Client: The target is a protein of the SRPBCC ligand-binding domain superfamily from Haloarculaceae, with this sequence: MGSATVTRTVEAPPDAVRDVLGELEPFMRASGFDEVDIDGDRIEISKALGLLRISLTLRVYEEDDTALAYEQTDGIFESMVTTYELSEQDSHTAVTARTEFALDAPGGSILDGTIVRRQRRKELEAQLDFLERRVS

The starting design is a 75-residue minibinder: QHLKFNRENFERVVRRSVALLRRRARRSRGDPEERARALEELRELAFFAFAVAFRDFGDPRLARRLARLMFRRVD

Predicted structure:
């Protein structure tokens, strides 16, 4: 079980931030996926890495005190959940992105979560960079 | 089905992908942004290939071999 948390404070009210989080296609593209398909609560994303194409299927769900929450229903992870919470601070909004993931190895081997955690953190930071640009 | 590879086929495709991305980086020496994109894609491929070798095949020797490919110098 691994996790990553990224917090970004942006100079915008929470409603403006919520609007950007609701732009699911550009928001997911910001994390580095070149194919994004949104169908209701289902998100299908993929990207090319050399001659390979990796893909994930995610489901958006409702959770108290979150502006956006989704979980993997199919993909490389055994399990993965990501949430975005907002905290209003005067004229600013603190956006906290959290992801939790499991990547179990066959045969009982322990996977070095540092490598995967760095990639997940990078993807979240790219999404928050997009959010910050979009509201400014 | 997220990924459908046997071990040997996966290693072969990863090695070809590494060669392709390294060639792209070499061809882009006069274009720093394109070179950076190729090198970043190579790094991301390394993380993905390591995870698959470890998770799906349970093969730390394969994972180590694949990681070694990605640390070789690019001219």
């Amino acid at each position: 079980m691994g996790s990553a948390t990224v917090t970004r404070t942006v100079e915008a009210p929470p409603d403006a931030v919520r609007d950007v989080l609701g732009e699911l296609e550009p928001f997911m593209r910001a994390s580095g996926f070149d194919e994004v398909d949104i169908d209701g609560d289902r998100i299908e994303i993929s990207k090319a890495l050399g001659l390979l194409r990796i893909s994930l299927t995610l489901r958006v769900y409702e959770e108290d005190d979150t502006a956006l929450a989704y979980e993997q229903t199919d993909g490389i992870f055994e399990s993965m959940v990501t949430t975005y919470e907002l905290s209003e601070q005067d004229s600013h909004t603190a956006v906290t992105a959290r992801t939790e993931f499991a990547l179990d190895a066959p045969g009982g081997s322990i996977l070095d979560g540092t490598i995967v955690r760095r990639q997940r953190r990078k993807e979240l930071e790219a999404q928050l960079d997009f959010l910050e640009r979009r509201v400014s | 089905q997220h990924l459908k590879f046997n071990r040997e086929n996966f290693e072969r495709v990863v090695r070809r992908s590494v060669a392709l991305l390294r060639r792209r980086a070499r061809r882009s020496r006069g274009d720093p942004e394109e070179r950076a994109r190729a090198l970043e894609e190579l790094r991301e491929l390394a993380f993905f290939a390591f995870a698959v070798a470890f998770r799906d095949f349970g093969d730390p020797r394969l994972a180590r071999r694949l990681a070694r490919l990605m640390f070789r110098r690019v001219d």

Where do they meet?

Consultant: The binder's first two helices lie against the target's Lys47 to Ile54 segment, Gly75 to Glu78, the loop around Leu103 and Ala105, and the helical stretch from Asp112 to Lys122. Every structure and binding verdict here is computed, not measured. Each variant is compared with the reference, the best design so far.

Client: What does changing the binder's serine 17 to asparagine do?

Consultant: It brings a large predicted loss. Ser17, in helix 1, rests against target Gly50 and hydrogen-bonds to the Leu51 backbone. The variant has no reliable pose, but a small side chain probably fits best so near the target's main chain.

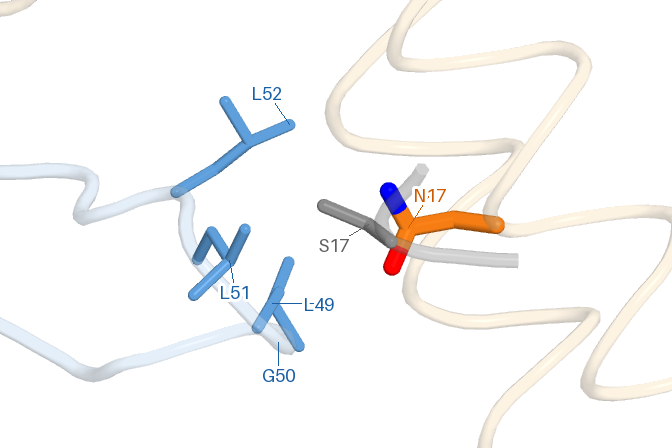
Serine 17 to asparagine beside target Gly50 and Leu51, with the old side chain gray, the new one orange and target residues blue. The close-ups each come from a single predicted structure, whose polar contacts are dashed; the discussion ignores those that don't recur across predictions.

Client: What about valine 13 to tryptophan, leucine 20 to tyrosine, phenylalanine 47 to tyrosine and alanine 51 to phenylalanine?

Consultant: The predicted effect is negative. Val13 sits against target Leu51 and Leu52, and Ala51 against Ile76 and Leu103, while the other two only graze the target. Every side chain grows, so crowding is plausible, but no dependable pose shows where.

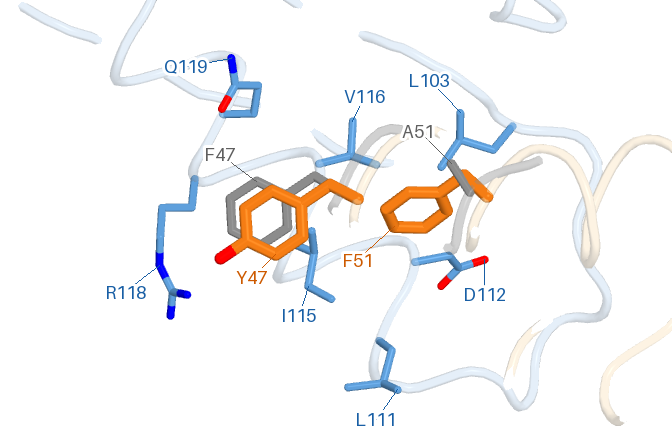
Phenylalanine 47 to tyrosine and alanine 51 to phenylalanine near target Leu103, Ile115 and Gln119.

Client: And serine 17 to lysine?

Consultant: This variant is predicted to bind more weakly, and its placement is uncertain. Like asparagine, lysine may be too large to reproduce serine's close hydrogen bond to the target backbone.

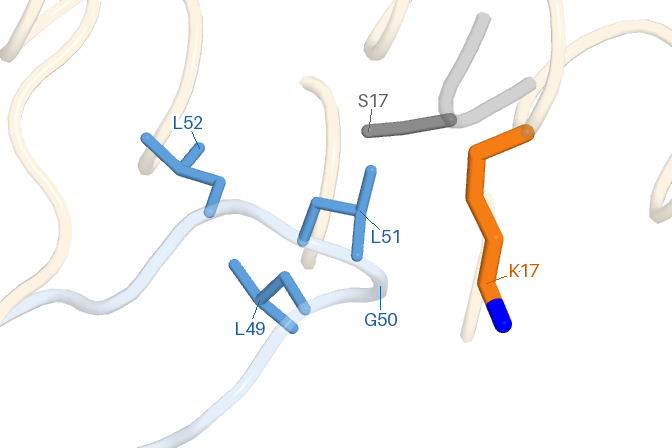
Serine 17 to lysine beside target Gly50 and Leu51.

Client: Take leucine 20 to tyrosine, leucine 21 to lysine, phenylalanine 50 to proline and alanine 51 to glutamate.

Consultant: The modelled interface deteriorates sharply, leaving no trustworthy pose. Proline could disrupt helix 2 where Phe50 meets target Leu111, and glutamate puts a charge toward the target's nonpolar Ile76 and Leu103. Neither suspect is isolated.

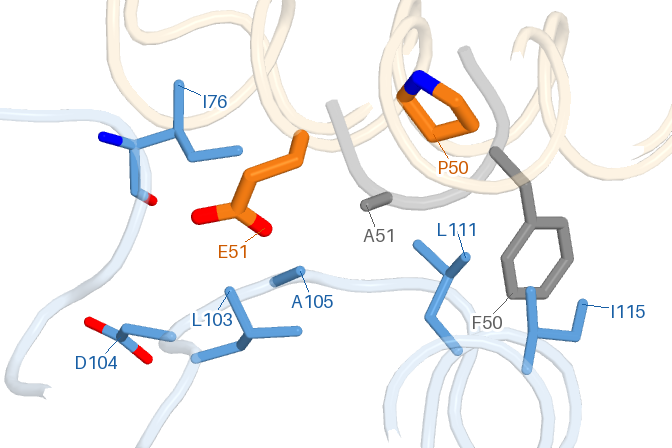
Alanine 51 to glutamate and phenylalanine 50 to proline near target Ile76, Leu103 and Leu111.

Client: How does phenylalanine 54 to arginine fare?

Consultant: The prediction is essentially unchanged. Phe54, in helix 2, contacts target Ala105, Ile110 and Leu111, whereas arginine just brushes Asp104 and Ala105. Binder Phe47 picks up target Leu103, which may compensate. The ring appears dispensable.

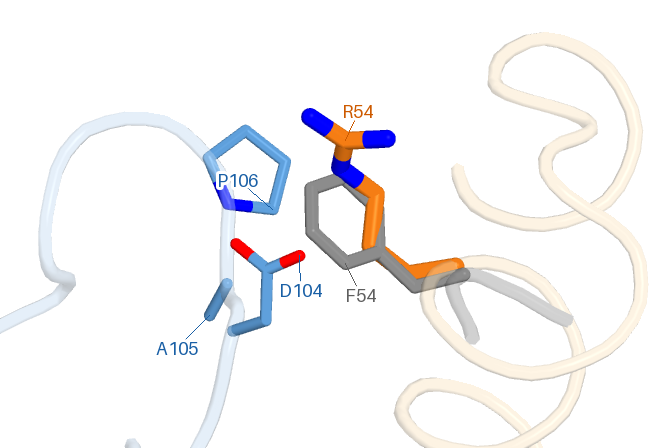
Phenylalanine 54 to arginine near target Asp104 and Ala105, with the old binder overlaid on the new pose.

Client: And phenylalanine 54 to leucine?

Consultant: That is a predicted gain, and it becomes the reference. Leucine keeps only the contact with target Ala105, so added packing cannot explain it. Perhaps a smaller nonpolar side chain fits this loop more easily.

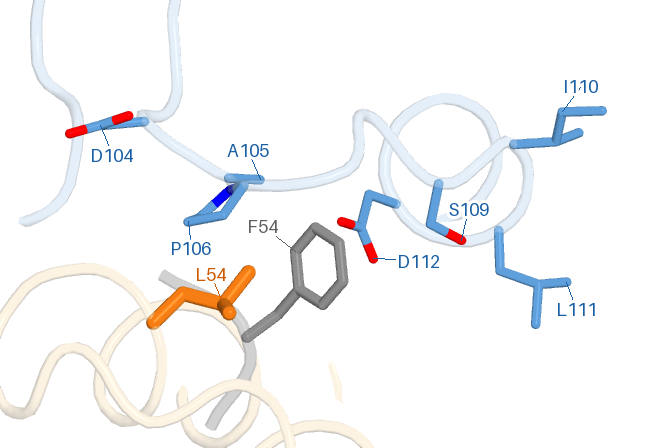
Phenylalanine 54 to leucine near target Ala105, Ile110 and Leu111.

Client: What about histidine 2 to asparagine, glutamate 44 to leucine, leucine 45 to asparagine and leucine 54 to arginine?

Consultant: Together they give a predicted loss. Leu44 gives up a salt bridge to target Lys47 and contacts Ile115 and Gln119. Asn45 hydrogen-bonds to the target's Leu49 backbone, and Arg54 pairs with its Asp104. However, Asn2 loosens contact at the binder's N-terminus, and binder Phe5, Phe10 and Val13 all leave target Leu52. The new polar bonds may not repay that lost packing.

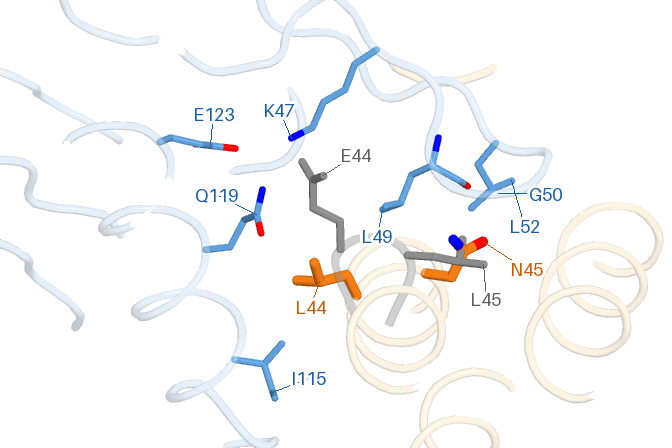
Glutamate 44 to leucine and leucine 45 to asparagine near target Lys47, Leu49 and Gln119.

Client: Consider glutamine 1 to tryptophan, leucine 21 to asparagine, phenylalanine 47 to valine and phenylalanine 48 to methionine.

Consultant: The predicted effect is strongly negative, with no convincing pose. In the reference, Phe48 spans target Leu49, Ile54 and Ile76, and Phe47 covers Ile115 and Val116. Removing both rings may hollow out the interface, though the other substitutions could contribute.

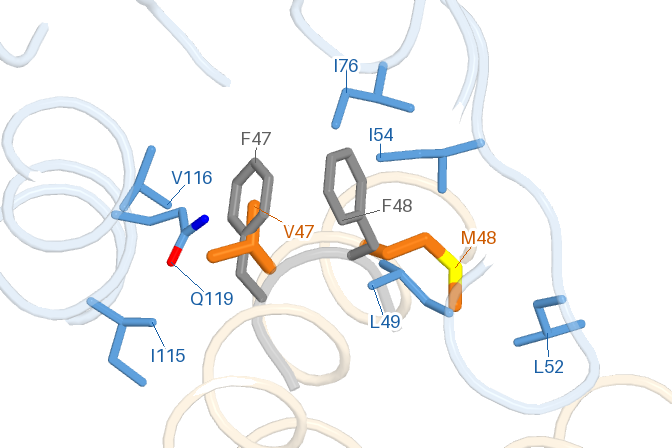
Phenylalanine 47 to valine and phenylalanine 48 to methionine near target Leu49, Ile54, Ile76 and Ile115.

Client: What happens with glutamate 44 to leucine and phenylalanine 47 to isoleucine?

Consultant: The modelled interface improves, making this the reference. Glu44 pairs with target Lys47 and hydrogen-bonds to Gln119, but also lies near the negative Glu123. Leucine avoids that repulsion and rests on the target's Lys47, Leu49 and Gln119. Ile47 keeps target Ile115 and Val116 and adds Gln119. Nonpolar packing seems to suit this patch, though the credit cannot be divided.

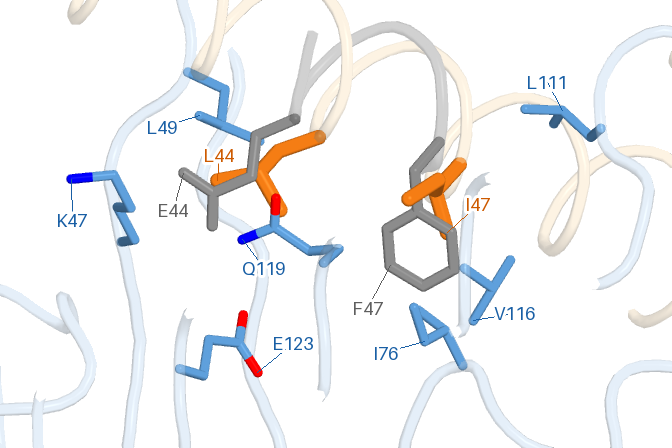
Glutamate 44 to leucine and phenylalanine 47 to isoleucine near target Lys47, Leu49, Val116 and Gln119.

Client: Does glutamine 1 to glycine matter?

Consultant: The predicted effect is neutral. The backbone hydrogen bond from this terminal residue to target Asp74 disappears, so it probably contributes little.

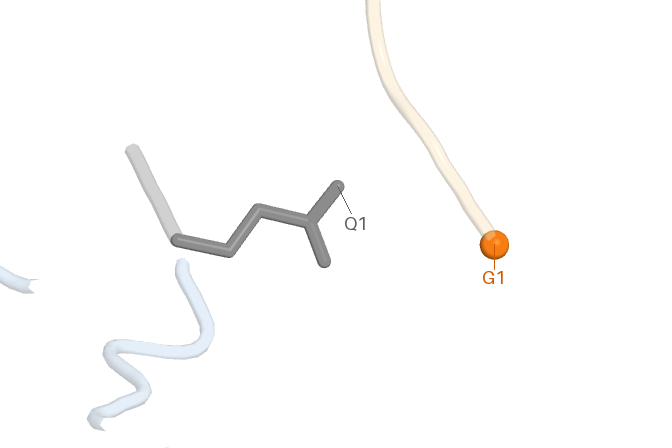
Glutamine 1 to glycine, with the old binder overlaid on the new pose and no target residue near enough to draw.

Client: And glutamine 1 to serine with leucine 54 to lysine?

Consultant: The pair is predicted to bind more weakly. Ser1 loses target Asp74, while Lys54 trades packing on target Ala105 for a salt bridge to Asp104. Since glycine is tolerated at position 1, lysine is the likelier cause. An exposed salt bridge competes with water and often adds little.

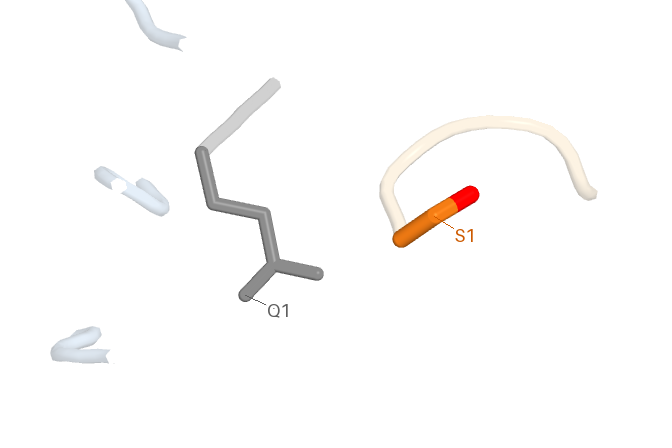
Glutamine 1 to serine, with the old binder overlaid on the new pose and no target residue within drawing range.

Client: What about glutamate 40 to aspartate?

Consultant: The prediction holds roughly level. The shorter side chain in helix 2 loses its hydrogen bond to target Gln119 but keeps the salt bridge with Lys122, suggesting that charge matters more than reach.

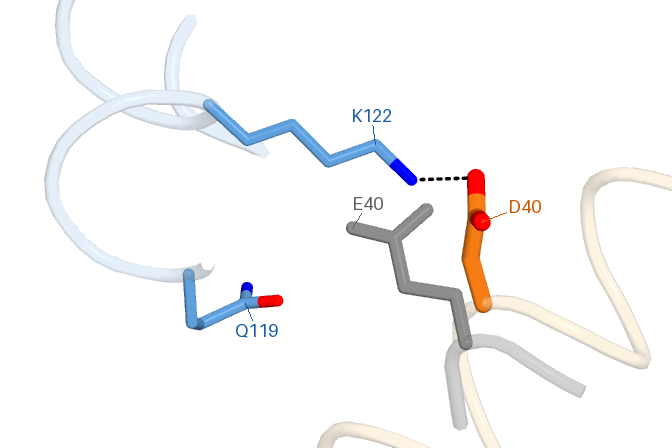
Glutamate 40 to aspartate beside target Gln119 and Lys122.

Client: And phenylalanine 50 to histidine?

Consultant: There is no appreciable predicted change. Histidine still lies against target Leu111 and turns the contact with Ser109 into a hydrogen bond, so a polar ring seems an even trade.

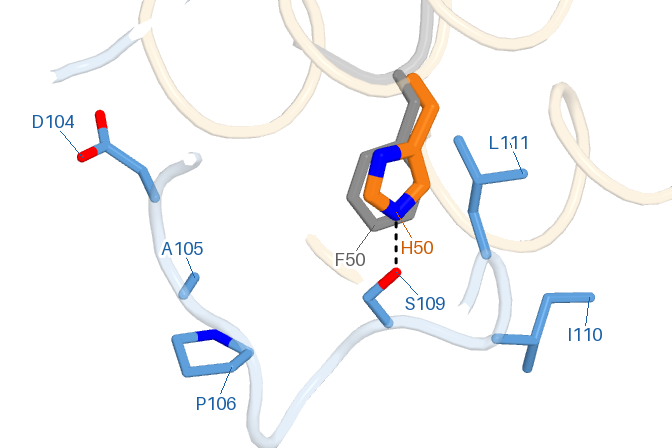
Phenylalanine 50 to histidine beside target Ser109 and Leu111.

Client: Take glutamine 1 to tryptophan, glutamate 40 to lysine, arginine 55 to glutamine and phenylalanine 71 to tyrosine.

Consultant: The result is a predicted loss. Trp1 finds target Ser55, but Lys40 forfeits the salt bridge with Lys122, and Tyr71, in helix 3, loses target Leu111. Gln55 still hydrogen-bonds to the target backbone, at Ile76 and Glu78 instead of Gly75 and Phe77. The charge reversal is a plausible cause, though not isolated.

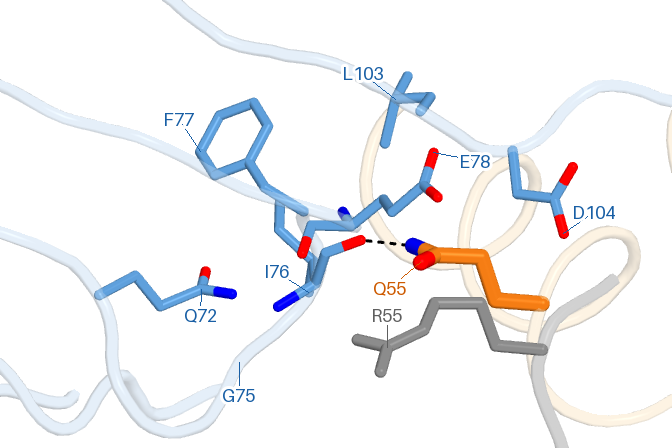
Arginine 55 to glutamine near target Gly75, Ile76, Phe77 and Glu78.

Client: How does leucine 21 to phenylalanine do?

Consultant: The modelled interface deteriorates. Leu21, in helix 1, hardly reaches target Gly50, whereas phenylalanine presses on both Leu49 and Gly50. The extra contact does not explain the loss, although a rigid ring may sit awkwardly against this turn.

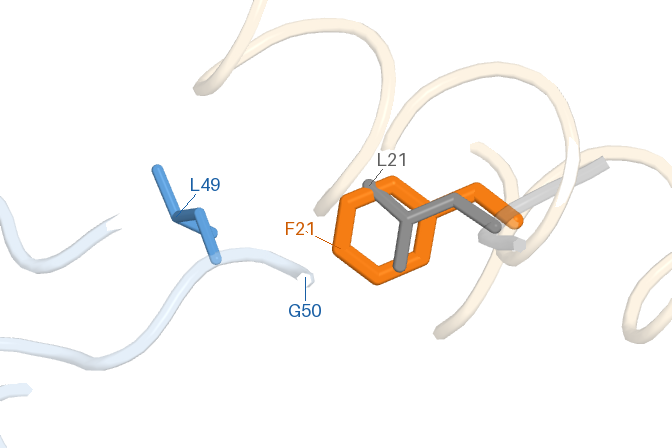
Leucine 21 to phenylalanine beside target Leu49 and Gly50.

Client: What about leucine 3 to serine, valine 13 to alanine, alanine 51 to isoleucine and leucine 66 to tyrosine?

Consultant: This variant is predicted to bind more tightly and becomes the reference. Ala51 touches only target Ile76, while isoleucine also reaches Leu103 and Val116, plausibly filling a nonpolar hollow. Ser3 leaves target Leu52, Ala13 keeps Leu52 but releases Leu51, and Tyr66 makes no lasting contact. The pose also shifts, bringing binder Phe10 onto target Leu52, so Ile51 cannot take sole credit.

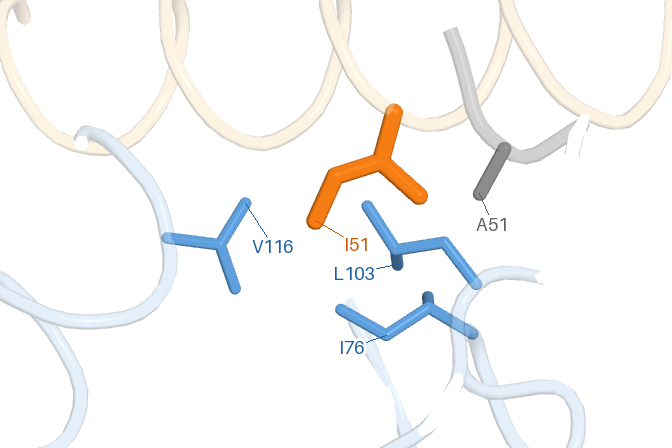
Alanine 51 to isoleucine among target Ile76, Leu103 and Val116.

Client: Consider leucine 21 to tyrosine, phenylalanine 50 to isoleucine, leucine 54 to lysine and arginine 55 to glutamate.

Consultant: The predicted effect is negative. In the reference, Arg55 hydrogen-bonds to the backbone of target Ile76, Phe77 and Leu103 and pairs with Glu78. Glutamate loses that network and sits near the target's like-charged Asp104. The pose moves, Ile50 gives up target Ile115 and Val116, and Lys54 leaves Asp112. Tyr21 gains a hydrogen bond to target Gly50, apparently too little to compensate.

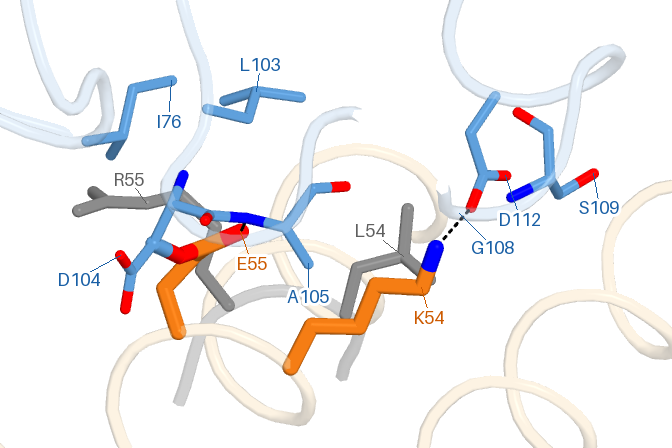
Arginine 55 to glutamate and leucine 54 to lysine near target Ile76, Leu103, Asp104 and Asp112.

Client: And valine 14 to methionine, leucine 21 to threonine, leucine 44 to serine and arginine 55 to valine?

Consultant: That gives a large predicted loss. Met14 settles onto target Leu52, but Thr21 draws back from Gly50. Ser44 retains only target Leu49, and Val55 only Leu103, without arginine's hydrogen bonds or salt bridge. Weakening both ends of helix 2's contact face probably outweighs the added packing.

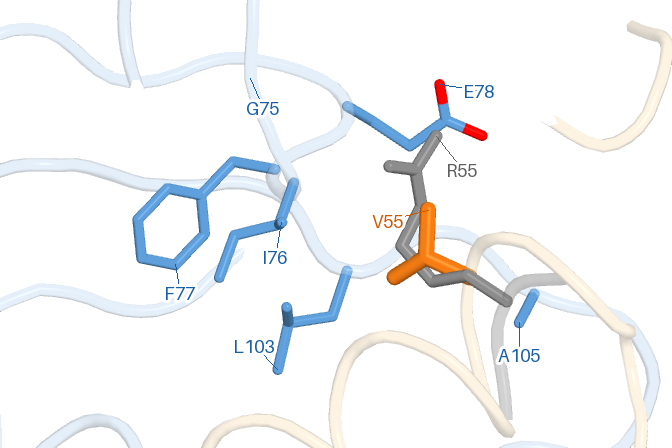
Arginine 55 to valine near target Ile76, Phe77, Glu78 and Leu103.

Client: Which design is best overall?

Consultant: The one carrying Ser3, Ala13, Leu44, Ile47, Ile51, Leu54 and Tyr66. It has a confidently modelled interface and is predicted to bind much more tightly than the start. Its sequence is: QHSKFNRENFERAVRRSVALLRRRARRSRGDPEERARALEELRLLAIFAFIVALRDFGDPRLARRYARLMFRRVD

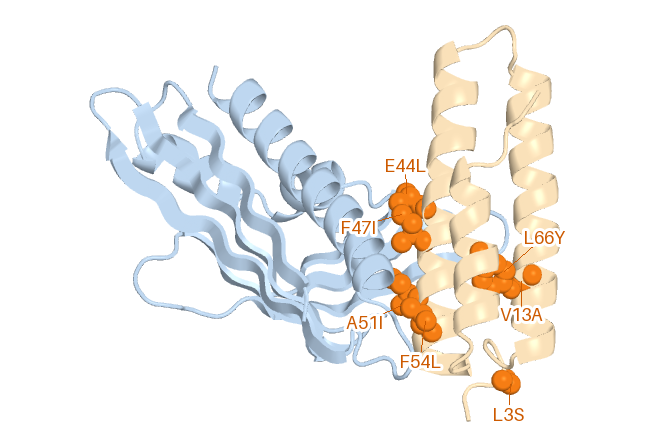
The final complex, with the target pale blue, the binder pale orange and side chains differing from the start as orange spheres.

Client: What does this target want from a binder?

Consultant: The predictions favor a nonpolar face on helix 2: aliphatic side chains at 44, 47 and 51 around Phe48, covering target Leu49, Ile76, Leu103, Ile115 and Val116, with leucine at 54 and a ring at 50. They favor flanking it with an acid at 40 for target Lys122 and arginine at 55 for Glu78 and the nearby backbone. Support for most of these comes from combined substitutions.

On helix 1, they favor a small serine at 17 and leucine at 21, against the target's Gly50 and Leu51 turn. They argue against larger side chains at those two positions and, less directly, against proline in helix 2, a charge at 51, reversed charges at 40 or 55, and trading nonpolar packing for exposed salt bridges.